# Designing a minibinder for a Myb-like domain

The target is the Myb-like domain of Myb/SANT-like DNA-binding domain-containing protein 4 from Xenopus tropicalis.

Target sequence: LKRKRKSNFSVQETQTLLKEIKKRRDIIFSKQLNTTINEMKRKAWEEIAECVNALGEGEQRTGTEVKRRYLDWR

Starting binder sequence: HLSPAERERLKRQIVAGLREVRDIFARYMPGSGYAELVELIAEFMEDVGDAGIVRHLLKEFERAIANRPEGHREYRRVARRIYAAVRRLQ

Backbone model:
């Protein structure tokens, strides 16, 4: 368990996160519960993390970490 | 429980409030990126309808404008209305 949390998202990182979620909203917000959809969601979050990381604004994050940050905001 | 029509009305109220916040940031913090971020969140709310992120980000927005007394006062007035609508959707 890490002793410190990664830093908050910058303005640009937040913008990219929301844009990329919106692009993939049919997958991200699907209510279906099967293995294929779950894998598509996981891959979608990985792709979103890659977009955010490409900004070079902060610490690199995994798909799980960006998903968690979004869900924590909710 | 809220009807679909009532949920849509509350969504529109949140979006309108967010666009007031956008205008506040454009006035008091031009060039900071906050106005553009708020507009994106308004668009996100229209398209996705996830009110939870709005509530969290209102805290971030208050921190950003806190050292500008007039902007902060205008912000709090609008944010209060947004928060009330978000709470009803959640």
């Amino acid at each position: 368990l890490k002793r410190k949390r990664k830093s908050n998202f910058s303005v640009q990182e937040t913008q990219t996160l929301l844009k990329e979620i919106k692009k993939r909203r049919d997958i991200i917000f699907s209510k279906q519960l099967n293995t294929t959809i779950n894998e598509m969601k996981r891959k979608a979050w990985e792709e979103i993390a890659e977009c955010v990381n490409a900004l070079g604004e902060g610490e690199q994050r995994t798909g799980t970490e960006v998903k968690r940050r979004y869900l924590d905001w909710r | 429980h809220l009807s679909p029509a009532e949920r849509e009305r509350l969504k529109r109220q949140i979006v309108a409030g967010l666009r007031e916040v956008r205008d506040i940031f454009a006035r008091y913090m031009p060039g900071s990126g906050y106005a553009e971020l708020v507009e994106l969140i308004a668009e996100f709310m229209e398209d996705v309808g996830d009110a939870g992120i709005v509530r969290h980000l209102l805290k971030e927005f208050e921190r950003a404008i806190a050292n500008r007394p007039e902007g902060h006062r205008e912000y709090r007035r609008v944010a209060r209305r947004i928060y009330a609508a978000v709470r009803r959707l959640q």

Every structure and outcome here is a model's prediction, not an experimental measurement.

## The binder's loop and neighboring helices

Round 1 applies p.Asp50Gly and p.Gly52Gln to the starting binder, the initial reference. Its loop residue Asp50 hydrogen-bonds to target Tyr70 and forms a salt bridge with target Arg74; Gly52 grazes target Trp73 and Arg74. Is the variant an improvement?

Result: No, predicted binding is on par, so the reference stays. Gly50 loses the aspartate's contacts, while Gln52 rests against target Arg74, perhaps compensating.

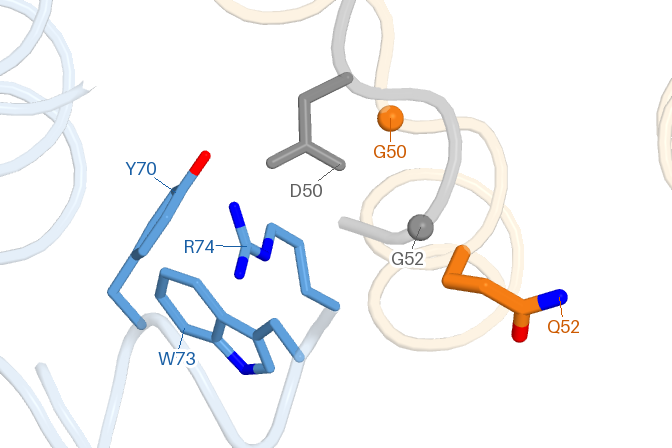
Binder mutations p.Asp50Gly and p.Gly52Gln, old side chains gray and new ones orange, with target Tyr70, Trp73 and Arg74 in blue. Throughout, dashed lines are the polar contacts of just the one model drawn; the discussion ignores those that don't recur across predictions.

Round 2 makes p.Leu40Trp and p.Asp47Gln in binder helix 2. Leu40 lies against target Gln15 and Lys19, and Asp47 pairs with target Lys22. Any binding penalty?

Result: Yes, a large predicted penalty. No reliable pose emerges; crowding by tryptophan or loss of the salt bridge could be responsible.

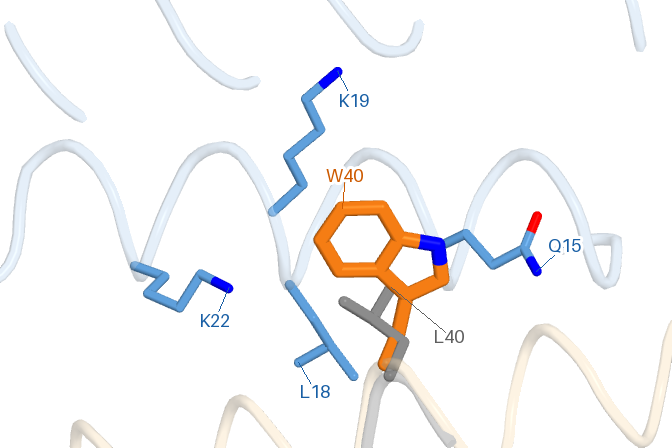
Mutation p.Leu40Trp with target Gln15, Leu18, Lys19 and Lys22.

Round 3 combines p.Leu40His, replacing that same leucine, with p.Ile53Met in helix 3, where Ile53 touches target Leu18, Tyr70 and Trp73. Might this variant bind more poorly?

Result: Yes, poorer binding is expected. Its placement is uncertain, but a polar ring and a longer side chain may fit these sites badly.

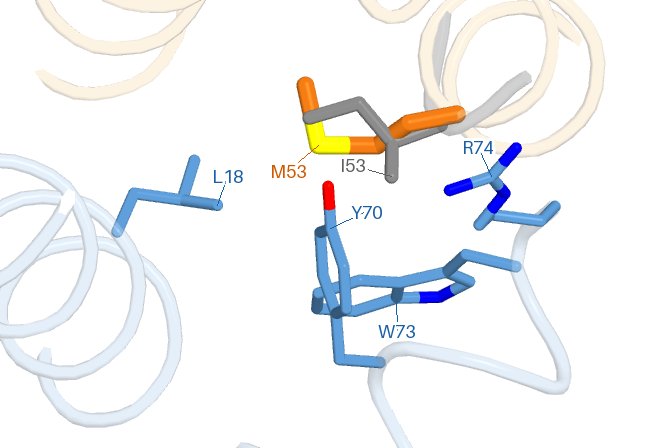
Mutation p.Ile53Met with target Leu18, Tyr70, Trp73 and Arg74.

Round 4 tries p.Leu37Val and p.Arg63Asn. Leu37 meets target Val11, Thr14 and Gln15, while Arg63 has no lasting target contact. Is binding better, worse or the same?

Result: Worse, by prediction. Val37 no longer reaches target Thr14, though the cost could also come from asparagine, a poor helix former.

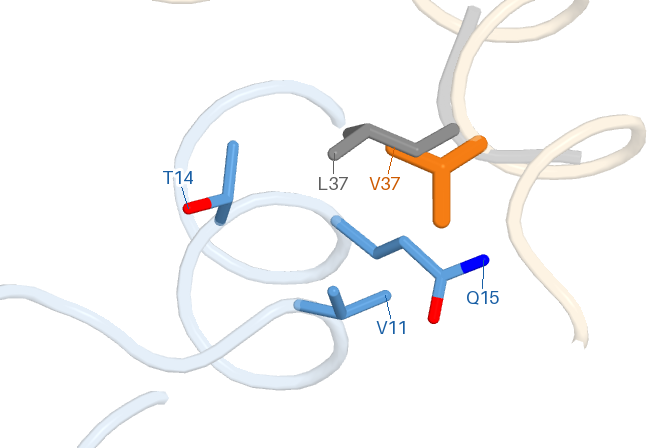
Mutation p.Leu37Val with target Val11, Thr14 and Gln15.

Round 5 introduces p.Ile41Trp and p.Gly52Gln. Ile41 only brushes target Leu18, as Gly52 does target Trp73 and Arg74. Does this improve on the reference?

Result: No, it is a predicted step backward, with no dependable pose. Since Gln52 appears tolerated in round 1, tryptophan's bulk is the likelier cause.

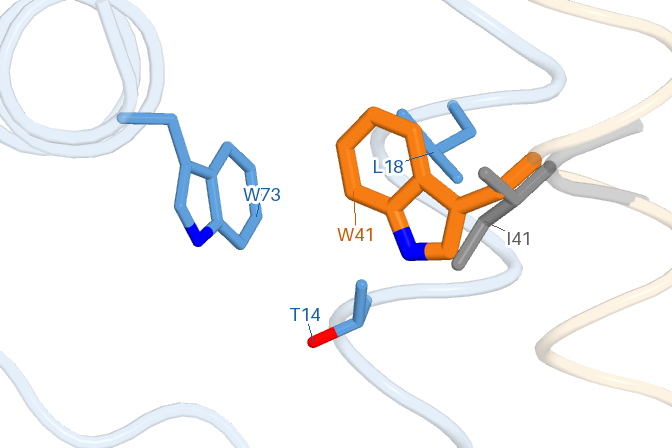
Mutation p.Ile41Trp with target Thr14, Leu18 and Trp73.

## The hydrophobic center and target Trp73

Round 6 makes p.Phe44Tyr and p.Asp47Pro. Phe44 sits among target Leu18, Ile21, Lys22 and Tyr70, and Asp47 pairs with that lysine. Is there a binding penalty?

Result: Yes, a large one is predicted. The contacts are unresolved, but proline removes the charge and probably distorts helix 2, and tyrosine's hydroxyl may be costly to bury.

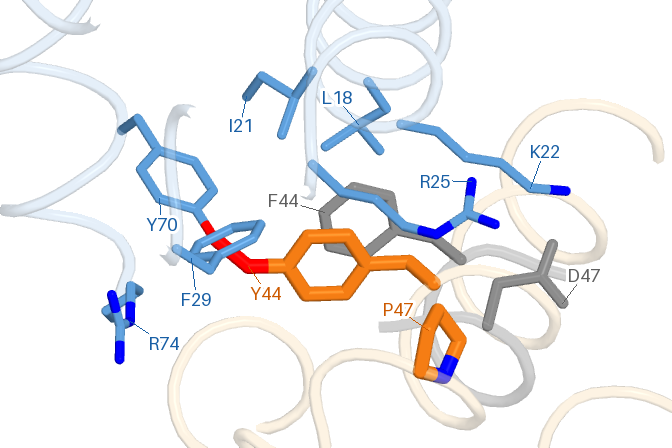
Mutations p.Phe44Tyr and p.Asp47Pro with target Leu18, Ile21, Lys22 and Tyr70.

Round 7 pairs p.Glu36Ser with p.His56Ile. Glu36 skims target Gln15; His56 leans on target Trp73 and hydrogen-bonds to it. Might binding be poorer?

Result: Yes, it is expected to be. The pose is uncertain, though isoleucine's side chain cannot supply histidine's hydrogen bond, which may matter.

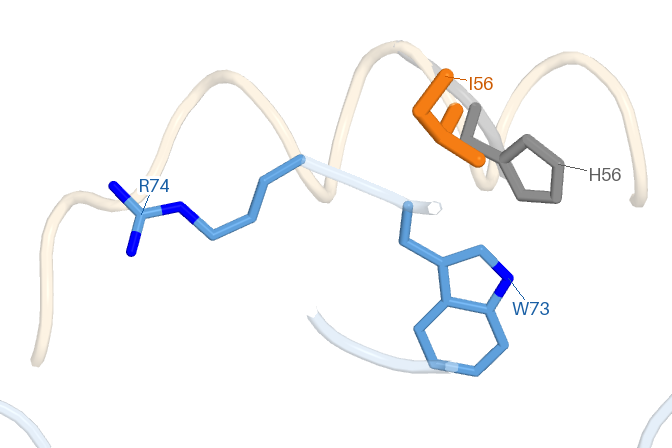
Mutation p.His56Ile with target Trp73 and Arg74.

Round 8 tests p.Phe44Lys and p.His56Val, replacing the rings that face target Leu18 and Trp73, respectively. Is the variant better, worse or the same?

Result: Far worse in predicted binding, and it cannot be placed reliably. A charge in the hydrophobic center is a plausible cause, alongside the missing histidine.

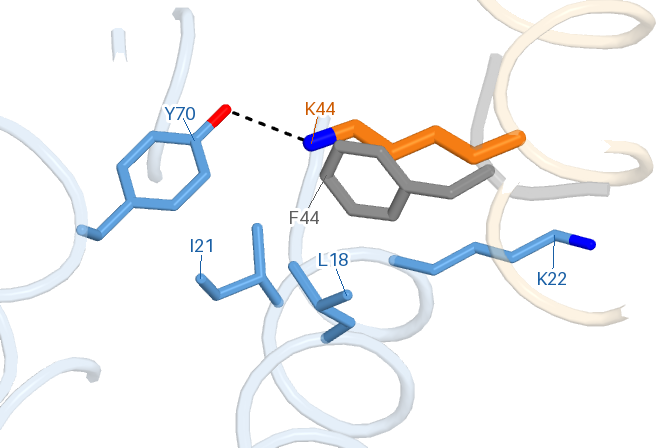
Mutation p.Phe44Lys with target Leu18, Ile21, Lys22 and Tyr70.

Round 9 uses p.Phe44Ile at that central site and p.Val48Ile, where Val48 contacts target Phe29. Is this an improvement?

Result: No, modelled binding is on par, and neither mutation is kept. Ile44 retains target Leu18 and Lys22, and Ile48 still meets target Phe29. Hydrophobic character may count for more than aromaticity here.

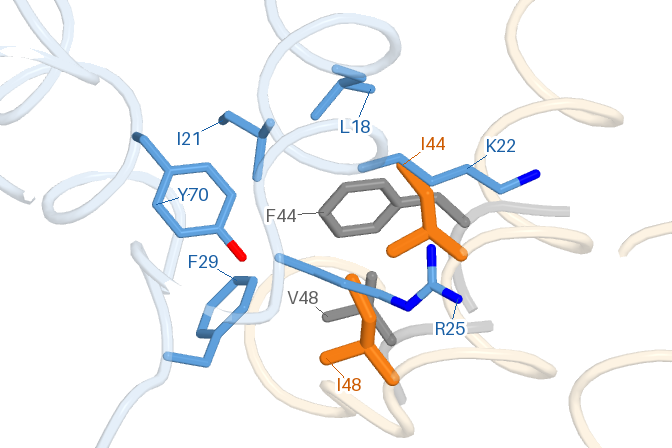
Mutations p.Phe44Ile and p.Val48Ile with target Leu18, Ile21, Lys22, Phe29 and Tyr70.

Round 10 brings p.Phe44Glu and p.His56Phe, again changing the partners of target Leu18 and Trp73. Any cost to binding?

Result: Yes, a predicted penalty. No trustworthy pose explains it, but burying a carboxylate among nonpolar side chains is probably unfavorable.

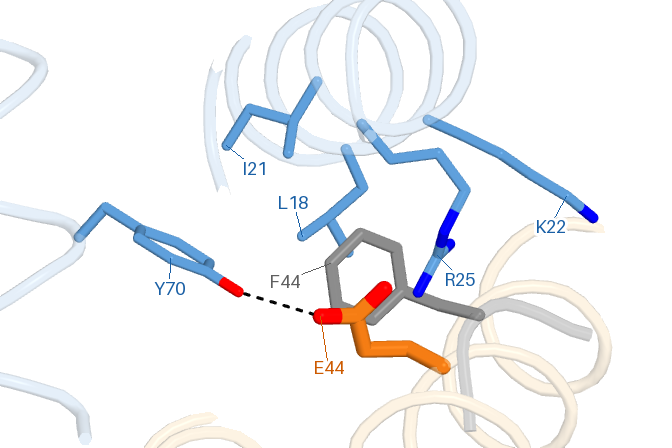
Mutation p.Phe44Glu with target Leu18, Ile21, Lys22, Arg25 and Tyr70.

Round 11 makes p.Leu40Ala and p.Ile53Val. Leu40 contacts target Gln15 and Lys19; Ile53 contacts target Leu18, Tyr70 and Trp73. Might the variant bind more poorly?

Result: No, it is expected to bind far better, and it becomes the reference. Ala40 only grazes leucine's former partners, Val53 keeps target Tyr70, and binder Val48 gains target Lys22. Smaller side chains may let the helices settle closer, though neither mutation can be credited alone.

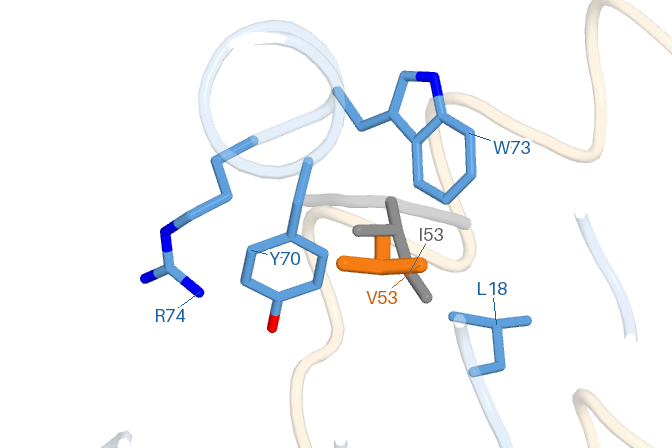
Mutation p.Ile53Val with target Leu18, Tyr70, Trp73 and Arg74.

## The face from target Val11 to Arg25

Round 12 tries p.Glu43Arg and p.Asp47Thr. In the reference, both acidic residues form salt bridges with target Lys22. Is binding better, worse or the same?

Result: Far worse, as computed. Thr47 touches target Lys22 and Arg25, while Arg43 hardly reaches the lysine. Packing apparently cannot replace charge pairing at this basic patch.

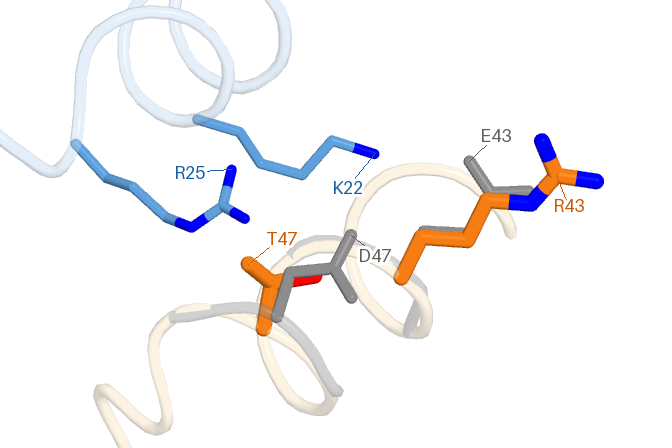
Mutations p.Asp47Thr and p.Glu43Arg with target Lys22 and Arg25.

Round 13 combines p.Phe44Asn and p.His56Phe. Phe44 now contacts target Leu18, Ile21 and Tyr70, and His56 hydrogen-bonds to target Trp73. Is the variant an improvement?

Result: No, it is a large predicted step backward, without a credible pose. Small, polar asparagine probably covers the hydrophobic center poorly, and phenylalanine lacks histidine's hydrogen-bonding groups.

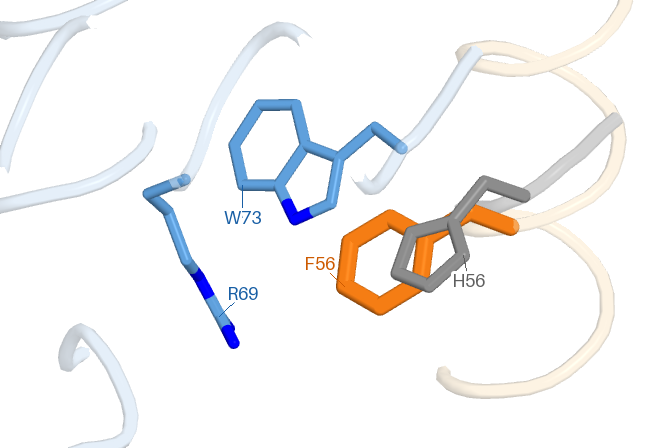
Mutation p.His56Phe, with the variant overlaid on the reference's pose, beside target Arg69 and Trp73.

Round 14 introduces p.Leu37Ser and p.Glu46Arg. Leu37 lies against target Val11, Thr14 and Gln15; Glu46 makes no consistent target contact. Any binding penalty?

Result: None; the prediction is a bonus, and both mutations join the reference. Ser37 touches those residues only lightly, while binder Ala40, Val53 and Leu57 gain target Gln15, Arg74 and Leu18, respectively. Closer seating may explain the gain. The contacts suggest no benefit from Arg46, which sits near the like charge of target Lys22.

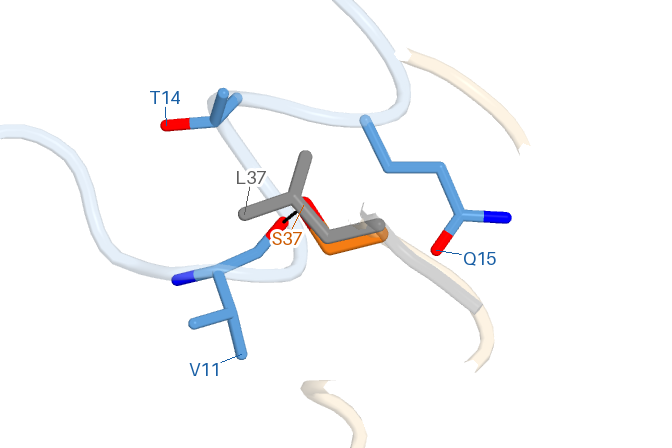
Mutation p.Leu37Ser with target Val11, Thr14 and Gln15.

## Around target Tyr70, Arg74 and Leu18

Round 15 makes p.Asp50Trp and p.His56Val. Asp50 has polar bonds to target Tyr70 and Arg74, as His56 does to target Trp73. Might binding suffer?

Result: Yes, far poorer binding is expected. The pose is unreliable, but losing the loop's charge and the histidine's hydrogen bond could account for it.

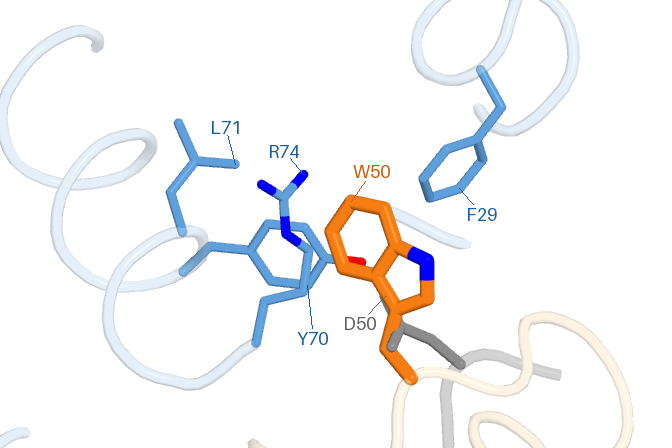
Mutation p.Asp50Trp with target Phe29, Tyr70, Leu71 and Arg74.

Round 16 pairs p.Glu36Pro with p.Ile41Leu. Glu36 brushes target Gln15, and Ile41 now rests on target Leu18. Is the variant better, worse or the same?

Result: Better in predicted binding, so it becomes the reference. Both positions keep their partners. Binder Ala40 gains target Leu18 and Lys19, and binder Asp47 gains target Arg25, while binder Val53 loses target Arg74. A subtle repositioning of helix 2 may be responsible.

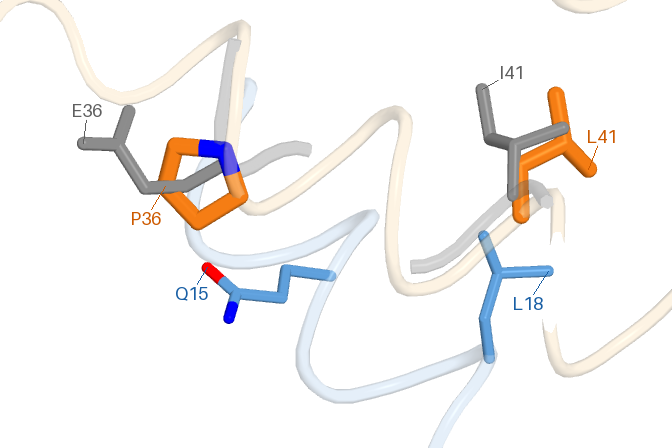
Mutations p.Ile41Leu and p.Glu36Pro with target Gln15 and Leu18.

Round 17 applies p.Asp50Trp and p.His56Val to this reference, where Asp50 still bonds to target Tyr70 and Arg74, and His56 simply leans on target Trp73. Is this an improvement?

Result: No, it is a large computed step backward. Trp50 touches target Arg74 and Val56 touches target Trp73, but the loop's hydrogen bond and salt bridge disappear, a likely cost. Binder Val53 also loses target Tyr70.

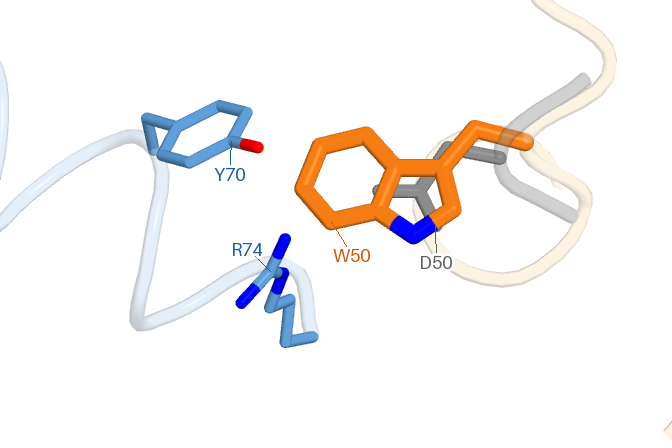
Mutation p.Asp50Trp with target Tyr70 and Arg74.

Round 18 tests p.Glu43Arg and p.Leu57Val. Glu43 pairs with target Lys22; Leu57 spans target Thr14, Leu18 and Trp73. Does binding pay a penalty?

Result: Yes, a large predicted one. The salt bridge goes, and Val57 reaches only target Trp73. Either loss could contribute, and new contacts from binder Phe61 to target Val11 and Thr14 seem insufficient to compensate.

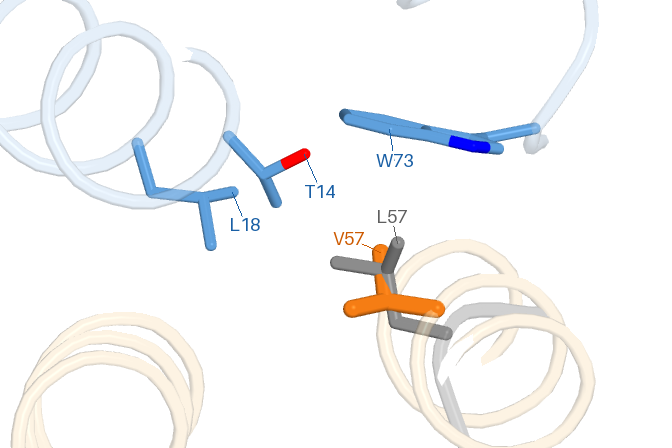
Mutation p.Leu57Val with target Thr14, Leu18 and Trp73.

Round 19 makes p.Leu41Met and p.Asp50Asn. Leu41 contacts target Leu18, and Asp50 engages target Tyr70 and Arg74. Might this variant bind more poorly?

Result: Yes, far poorer binding is expected. Met41 keeps target Leu18, and Asn50 keeps the hydrogen bond but loses target Arg74. This points to the missing charge, although methionine may contribute, since binder Ala40 and Asp47 also lose contacts.

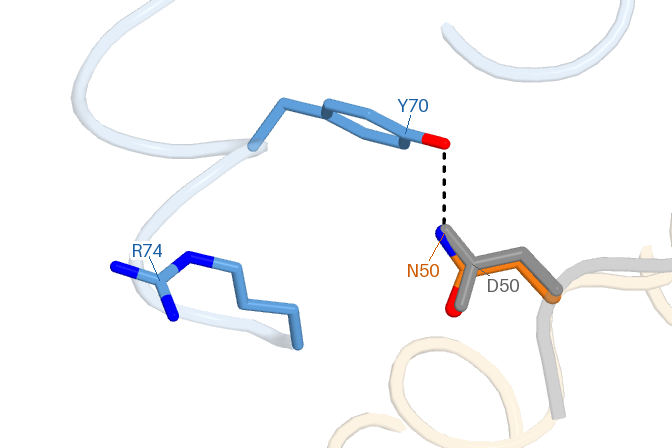
Mutation p.Asp50Asn with target Tyr70 and Arg74.

## The whole interface

The best design is the round 16 variant, carrying p.Glu36Pro, p.Leu37Ser, p.Leu40Ala, p.Ile41Leu, p.Glu46Arg and p.Ile53Val. It is predicted to bind far better than the start, with a confidently modelled interface.

Final binder sequence: HLSPAERERLKRQIVAGLREVRDIFARYMPGSGYAPSVEALAEFMRDVGDAGVVRHLLKEFERAIANRPEGHREYRRVARRIYAAVRRLQ

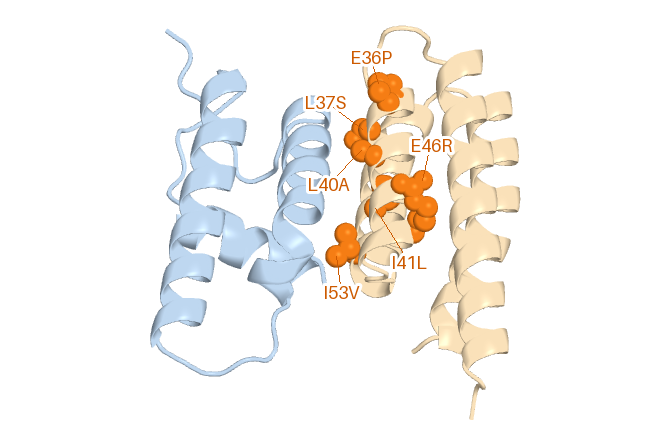
The final complex, target pale blue and binder pale orange, with side chains that differ from the start as orange spheres.

The predictions favor a hydrophobic center, with binder Leu41, Phe44 and Leu57 around target Leu18, flanked by binder Tyr34 on target Val11 and binder Val48 on target Phe29. Nearby they favor small binder residues: Ala40, Val53 and Ser37, which hydrogen-bonds to the backbone of target Val11. Acidic side chains suit the basic edges, with binder Glu43 and Asp47 facing target Lys22, and binder Asp50 engaging target Tyr70 and Arg74. Binder His56 is best kept against target Trp73, as every variant replacing it fares worse.

Because mutations come in pairs, individual preferences remain inferences. On the binder, the predictions argue against large rings at 40 and 41, polar or charged residues at 44, a shorter side chain at 57, and removing the acids at 43, 47 or 50, although glycine at 50 is tolerated alongside Gln52 in the starting design.